# Designing a minibinder against a DUF2442 protein

The target is a bacterial DUF2442 domain-containing protein.

Target sequence: MVYFVVRTEITNISNHGVWLLSNDRELFLSYDDFPWFRDAPVGKILKVEEPTPDHFYWPDLDVDIGIETIEHPERFPLKFK

Starting minibinder: SASANVARMTKEAILDQLDHVLPVFREGGVPEGEALAASLRAAVRASGELTPEQREELREILRLYVALRRELRARAQ

Here is the predicted structure of the unmutated complex.
């Protein structure tokens, strides 16, 4: 068994958003701030990758979100797209 | 910066997460986490909004939850 360094997984999908575990952090992505997840199939939400540290990618949704966006969604121009 | 976005969570989102972690602590045998989560849940239900102290309590609860999740994942492998 080779060593695992990074563990990234979805720990909960609630009525209000998606919970993401990255290393030692439990991060919340509300549906209000991250609307891609509101009506997405659970199987697509659960398939998340962390290709570089603090950057998350959902291949089946084609959603790419950095940790800065998760922690400070008010600073990002999601509403301009 | 563990659980850095706790400051933005609504009361409803927090209650949903506490409802999620409570049985995980109970079934995983972490009575400290269960007691903390139950106490915060009751306090949040009784209040109109979270105080900074309550948000810090949530952060500690989530840290214990993360540690338990890692332990459970290790047992399953």
């Amino acid at each position: 068994m080779v060593y695992f360094v990074v563990r990234t997984e979805i720990t909960n999908i609630s009525n209000h958003g998606v919970w993401l575990l990255s290393n030692d952090r439990e991060l919340f992505l509300s549906y209000d701030d991250f609307p891609w997840f509101r009506d997405a199939p659970v199987g697509k939400i659960l398939k998340v990758e962390e290709p570089t540290p603090d950057h998350f990618y959902w291949p089946d949704l084609d959603v790419d979100i950095g940790i800065e966006t998760i922690e400070h969604p008010e600073r990002f121009p999601l509403k301009f797209k | 910066s563990a659980s850095a976005n706790v400051a933005r969570m609504t009361k409803e989102a927090i209650l949903d997460q506490l409802d999620h972690v409570l049985p995980v602590f109970r079934e995983g045998g972490v009575p400290e986490g269960e007691a903390l989560a139950a106490s915060l849940r009751a306090a949040v239900r009784a209040s109109g909004e979270l105080t900074p102290e309550q948000r810090e309590e949530l952060r500690e609860i989530l840290r214990l939850y993360v540690a338990l999740r890692r332990e459970l994942r290790a047992r399953a492998q």

All structures and binding outcomes here are computed predictions, not measurements.

## Trial 1: E12R/R73M

Binder E12, on helix 2, rests against target H16, while binder R73, on helix 4, forms a salt bridge with target E9. What is the binding outcome of E12R/R73M?

A predicted reduction, so the starting design remains the running best. The variant cannot be placed reliably on the target. Methionine has no charge to offer target E9, which may matter, but either substitution could be responsible.

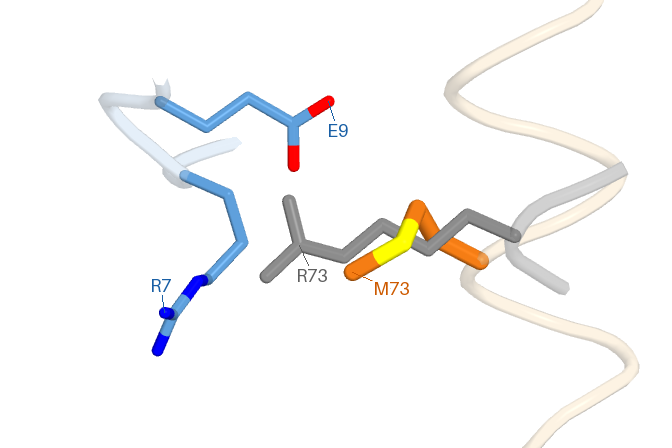
R73M near target R7 and E9, with the old side chain gray, the new one orange and target residues blue. Dashes in these pictures mark polar contacts in a single prediction; the text follows the consensus of the predictions, so the two can differ.

## Trial 2: D16E/Q17N

On binder helix 2, D16 hydrogen-bonds to target H16, and Q17 to target N12, W19 and E26. Does D16E/Q17N leave binding unchanged?

No, predicted binding falls sharply, and no dependable bound arrangement emerges. Both substitutions keep their functional groups but change length by one carbon, suggesting that reach matters at one or both positions.

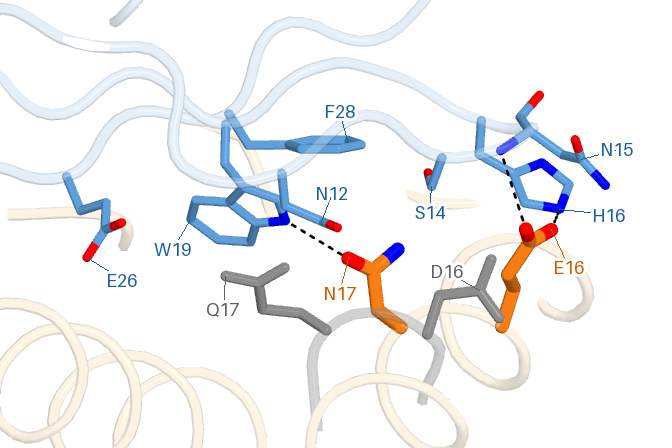
D16E/Q17N among target residues including N12, H16, W19 and E26.

## Trial 3: Q17K/Y65H

Besides making hydrogen bonds, binder Q17 lies against target W19, and Y65 on binder helix 4 leans on target E26. If we swap in Q17K/Y65H, does the binder hold on any differently?

Yes, it is predicted to hold on better, and this becomes the running best. K17 stays against target W19 and forms a salt bridge with E26, to which binder H65 now hydrogen-bonds. Binder H20 loses a hydrogen bond to the backbone of target T11. Better pairing with the target's carboxylate plausibly outweighs that loss, though neither substitution can be credited alone.

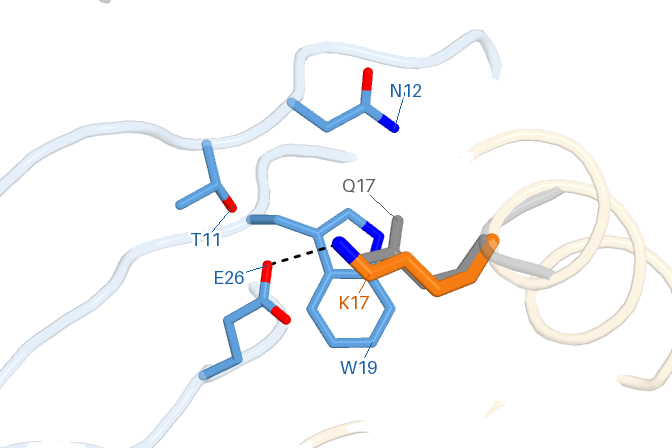
Q17K beside target T11, N12, W19 and E26.

## Trial 4: A4V/R69N

Binder A4, on helix 1, only grazes target E71 and H72. Binder R69, on helix 4, makes a salt bridge with target E9 and touches T11. Could A4V/R69N weaken the interaction?

Yes, it is predicted to. Neither new side chain keeps a consistent contact, although binder E12 settles against target H16. The short, polar asparagine may be unable to replace what arginine contributes along this target strand, but valine could share the blame.

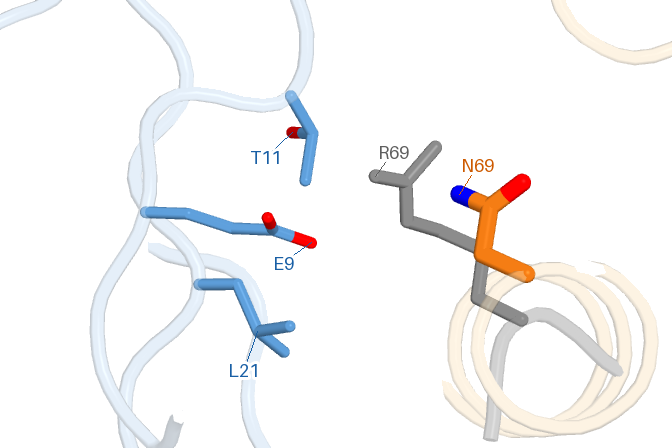
R69N with target E9, T11 and L21.

## Trial 5: S39R/L58F

Neither S39, on binder helix 3, nor L58, on helix 4, consistently touches the target. Does S39R/L58F hurt binding?

No, it is predicted to help, and both substitutions join the running best. F58 reaches target W19, R39 makes no lasting contact, and binder N5 slips off target L27. A phenyl ring meeting the broad tryptophan surface is the likelier explanation, although an indirect effect of R39 remains possible.

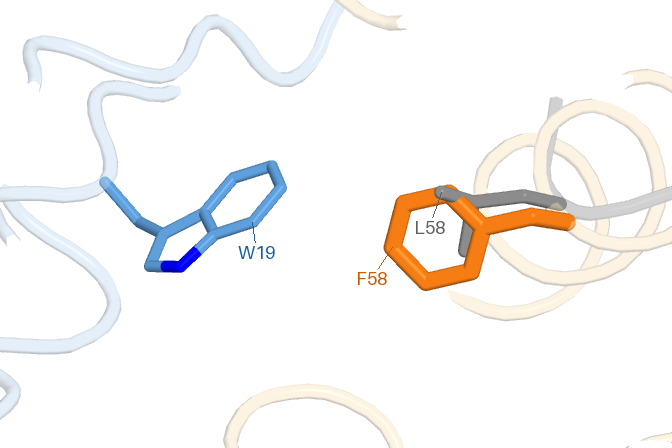
L58F next to target W19.

## Trial 6: F58Q/R70W

Binder F58 now sits against target W19, and R70, farther along helix 4, forms a salt bridge with target D24. What is the verdict on F58Q/R70W?

Unfavorable: much weaker predicted binding. Q58 has no regular partner, while W70 lies against target R7, L21 and N23 and hydrogen-bonds to the N23 backbone. These contacts apparently cannot make up for losing the aromatic packing and the charge pair together.

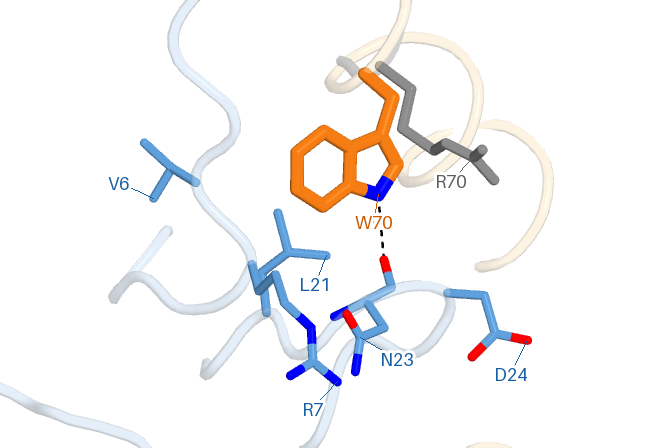
R70W among target V6, R7, L21, N23 and D24.

## Trial 7: A4I/M9F

Binder A4 has no stable contact here, whereas M9, in the loop after helix 1, nestles against target W19 and F28. What does A4I/M9F do to binding?

It brings a large predicted reduction, with no trustworthy placement of the binder. A rigid ring may fit these two target aromatics less well than flexible methionine, although the effect of I4 cannot be separated out.

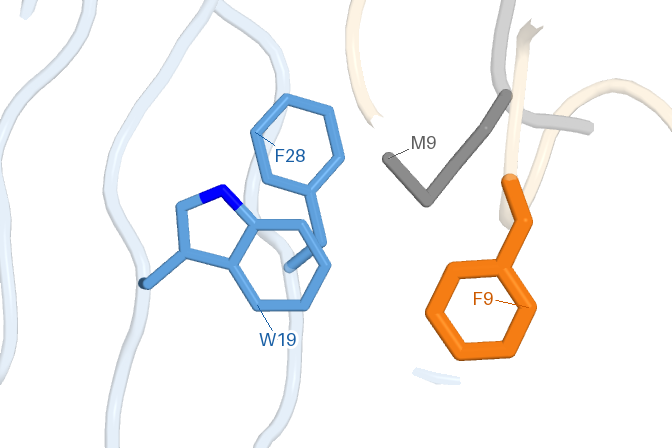
M9F beside target W19 and F28.

## Trial 8: H20N/A76G

Binder H20, on helix 2, touches target N12, and binder A76, at the end of helix 4, has no regular partner. Does H20N/A76G leave binding unchanged?

Yes, the prediction is about the same, and neither substitution is kept. N20 still touches target N12 and adds a hydrogen bond to it, while G76 remains unengaged. That bond may bring little because both amides could otherwise bond to water.

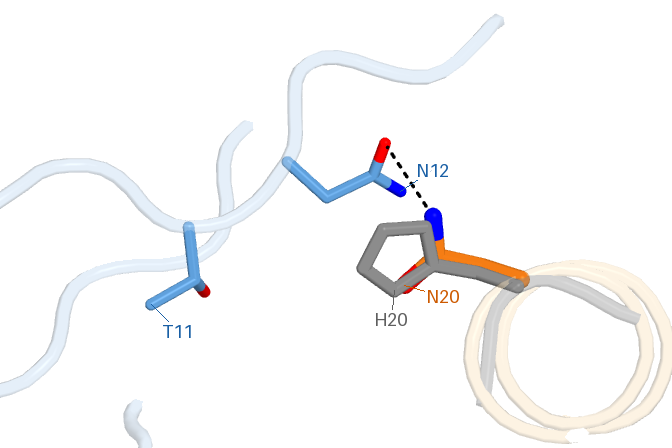
H20N near target T11 and N12.

## Trial 9: M9R/R73D

Binder M9 covers target W19 and F28, and binder R73 pairs with target E9. With M9R/R73D swapped in, does the binder hold on differently?

Yes, its predicted hold is far weaker, and its bound position becomes uncertain. Either substitution could explain this: R9 brings a charge to a hydrophobic patch, and D73 puts a negative charge where it could repel target E9.

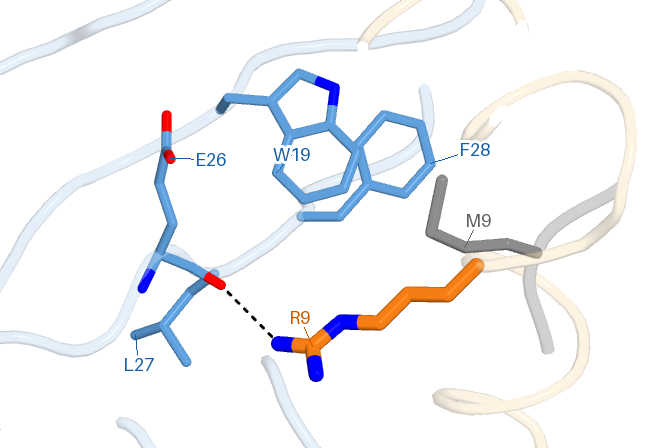
M9R with target W19, E26, L27 and F28.

## Trial 10: R8F/L62R

R8, on binder helix 1, forms salt bridges with target D33 and E74 and lies against P73. On binder helix 4, L62 touches target W19. Could R8F/L62R weaken the interaction?

Yes, severely, according to the prediction, which offers no reliable complex to inspect. Both substitutions plausibly mismatch their surroundings, since phenylalanine cannot form salt bridges and arginine adds charge to a nonpolar contact.

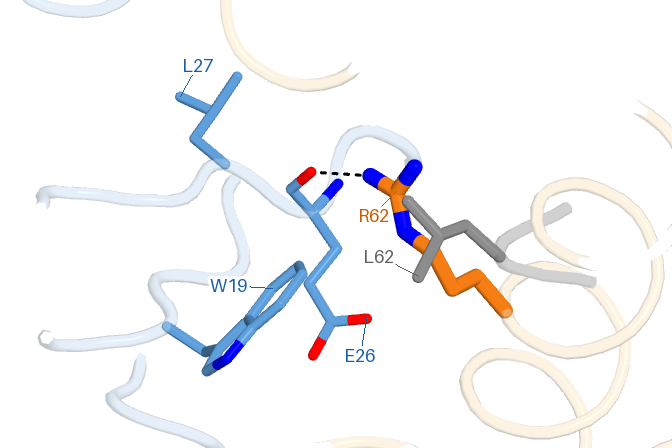
L62R near target W19, E26 and L27.

## Trial 11: A2K/R8V

Binder A2, in the N-terminal loop, makes no consistent contact, while binder R8 links target D33 and E74. Does A2K/R8V hurt binding?

Yes, predicted binding suffers. V8 does not engage the target, and K2 merely brushes target R25 and E71. The binder's net charge is preserved, which suggests that where the positive charge sits is what counts.

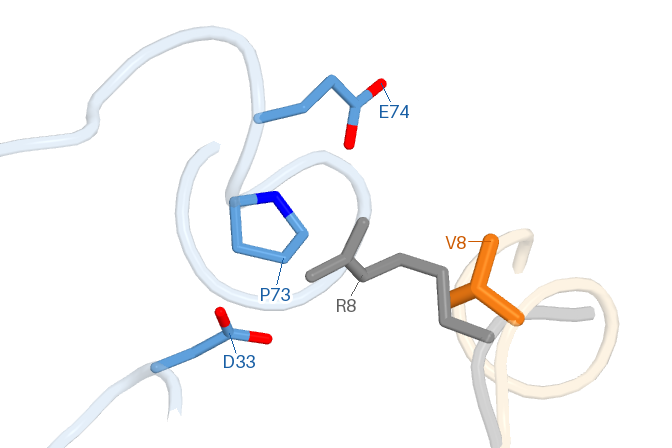
R8V with target D33, P73 and E74.

## Trial 12: K17F/R70F

Binder K17 lies along target W19 and pairs with E26, while binder R70 pairs with target D24. What is the verdict on K17F/R70F?

Strongly unfavorable for predicted binding. F17 touches target W19 and E26, and F70 touches target N23, but both salt bridges are gone. Nonpolar contact seems a poor replacement for charge pairing beside these acidic residues.

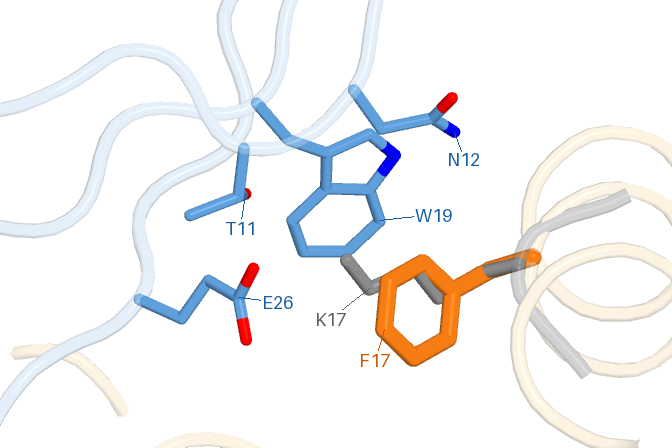
K17F among target T11, N12, W19 and E26.

## Trial 13: N5L/D16Q

N5, on binder helix 1, hydrogen-bonds to the backbone of target F28. Binder D16 now hydrogen-bonds to target S14 and rests against H16. What is the outcome of N5L/D16Q?

A steep drop in computed binding. L5 meets target L27, I70 and E71, and Q16 touches target S14 and H16, but neither keeps its hydrogen bond. Covering polar groups without bonding to them may be the cost.

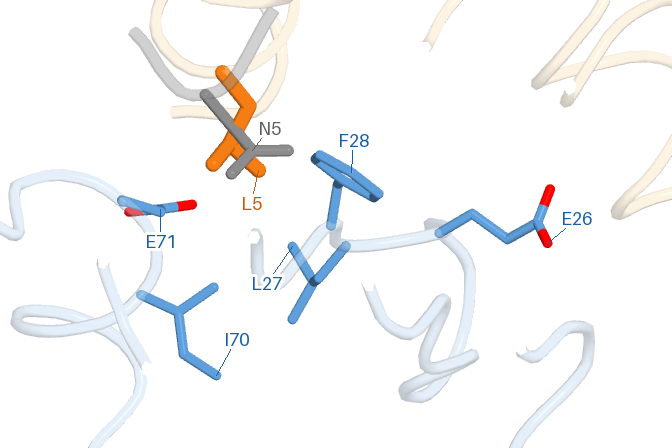
N5L beside target E26, L27, F28, I70 and E71.

## Trial 14: L22I/R69L

Binder L22, on helix 2, has no lasting target contact, and binder R69 pairs with target E9 while touching T11. Does L22I/R69L leave binding unchanged?

No, predicted binding goes up, giving a new running best. I22 stays off the interface, and L69 keeps the contact with target T11 without the salt bridge. The contacts alone do not explain the gain. Leucine preserves packing that asparagine loses in trial 4 and favors a helix, but I22 could also help within the binder.

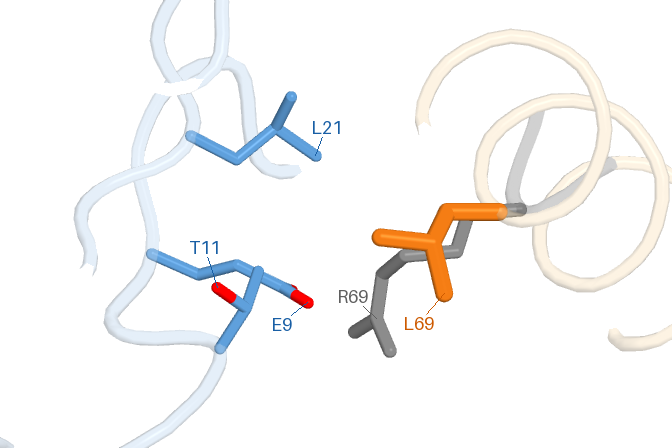
R69L near target E9, T11 and L21.

## Trial 15: R8Y/A13L

Binder R8 engages target D33, P73 and E74, and the small A13, on binder helix 2, sits against target H16 and F28. If we swap in R8Y/A13L, does the hold change?

Yes, the modelled hold weakens greatly. Y8 finds no stable partner, while L13 keeps alanine's neighbors. Binder E12 gains contact with target H16, but binder M9 comes off target F28. The lost salt bridges are a likely cause, and leucine's bulk may also crowd M9.

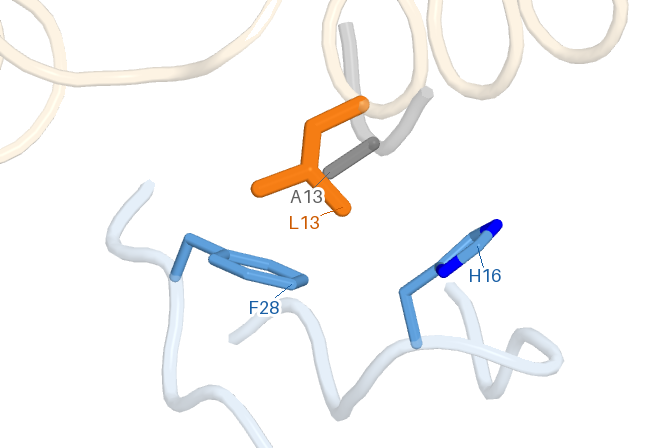
A13L next to target H16 and F28.

## Trial 16: N5K/F58A

Binder N5 touches target F28 and hydrogen-bonds to its backbone, and binder F58 lies against target W19. Could N5K/F58A weaken the interaction?

Yes, the predicted loss is large, and the binder has no convincing position on the target. Alanine is probably too small to reach target W19, and lysine may be too long to reproduce asparagine's bond.

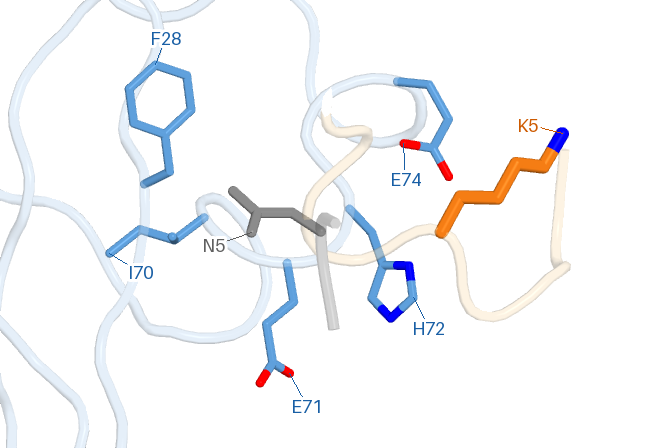
N5K, with the variant laid onto the earlier design's pose, near target F28, I70, E71, H72 and E74.

## Trial 17: E12K/Q77T

Binder E12 only skims target H16, and the binder's C-terminal Q77 has no consistent contact. Does E12K/Q77T hurt binding?

No, predicted binding is essentially unchanged, and the running best stands. K12 rests against target H16, and T77 grazes target F4. Both positions appear peripheral, which hints that the loss in trial 1 owes more to R73M, though lysine and arginine need not behave alike.

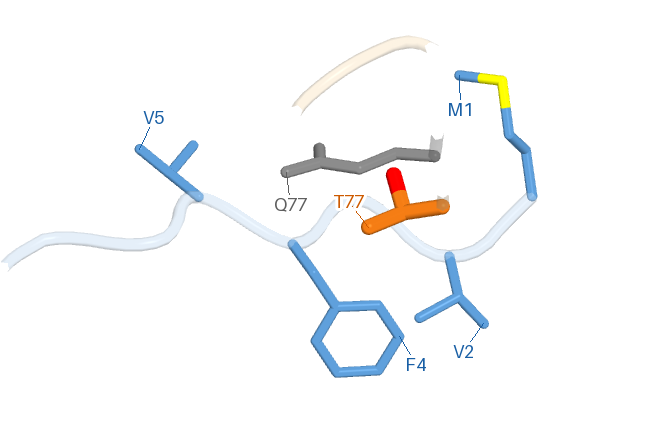
Q77T with target M1, V2, F4 and V5.

## What this target wants from a binder

The overall best design comes from trial 14. It carries Q17K/L22I/S39R/L58F/Y65H/R69L and is predicted to bind far better than the start, with a confidently modelled interface.

Final sequence: SASANVARMTKEAILDKLDHVIPVFREGGVPEGEALAARLRAAVRASGELTPEQREEFREILRLHVALLRELRARAQ

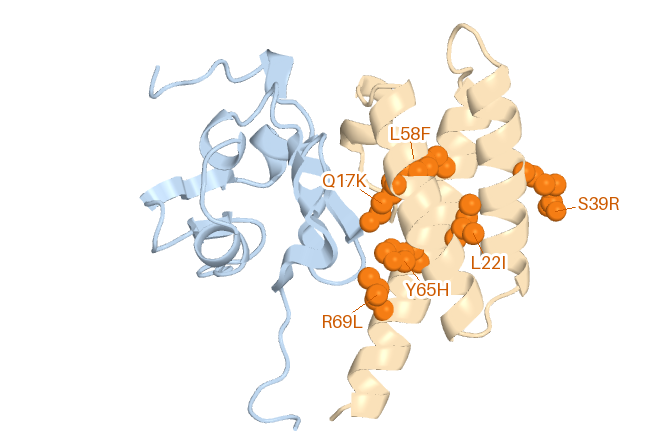
The final complex, with the target pale blue, the binder pale orange and side chains that differ from the start as orange spheres.

The predictions favor a hydrophobic center over the target's strands. Binder M9, F58 and L62 gather around target W19, while binder M9 and a small A13 cover target F28. Along binder helix 4, V66 meets target L21 and L69 meets target T11.

Around that center, they favor well-placed positive charges: binder R8 for target D33 and E74, K17 for target E26, and R73 for target E9. Binder R70 pairs with target D24 in some models and bonds to the backbone of target N23 in the final one. Hydrogen bonds complete the interface, from binder N5 to the target F28 backbone, D16 to target S14, and H65 to target E26. Binder positions 12, 20, 76 and 77 look more tolerant.

Because the substitutions come in pairs, these individual preferences are inferences. The predictions argue against nonpolar or aromatic replacements for binder R8, K17 and R70, charge at positions 9 and 62, added bulk at 9 and 13, losing the ring at 58, and lengthening or replacing the short polar side chains at 5 and 16.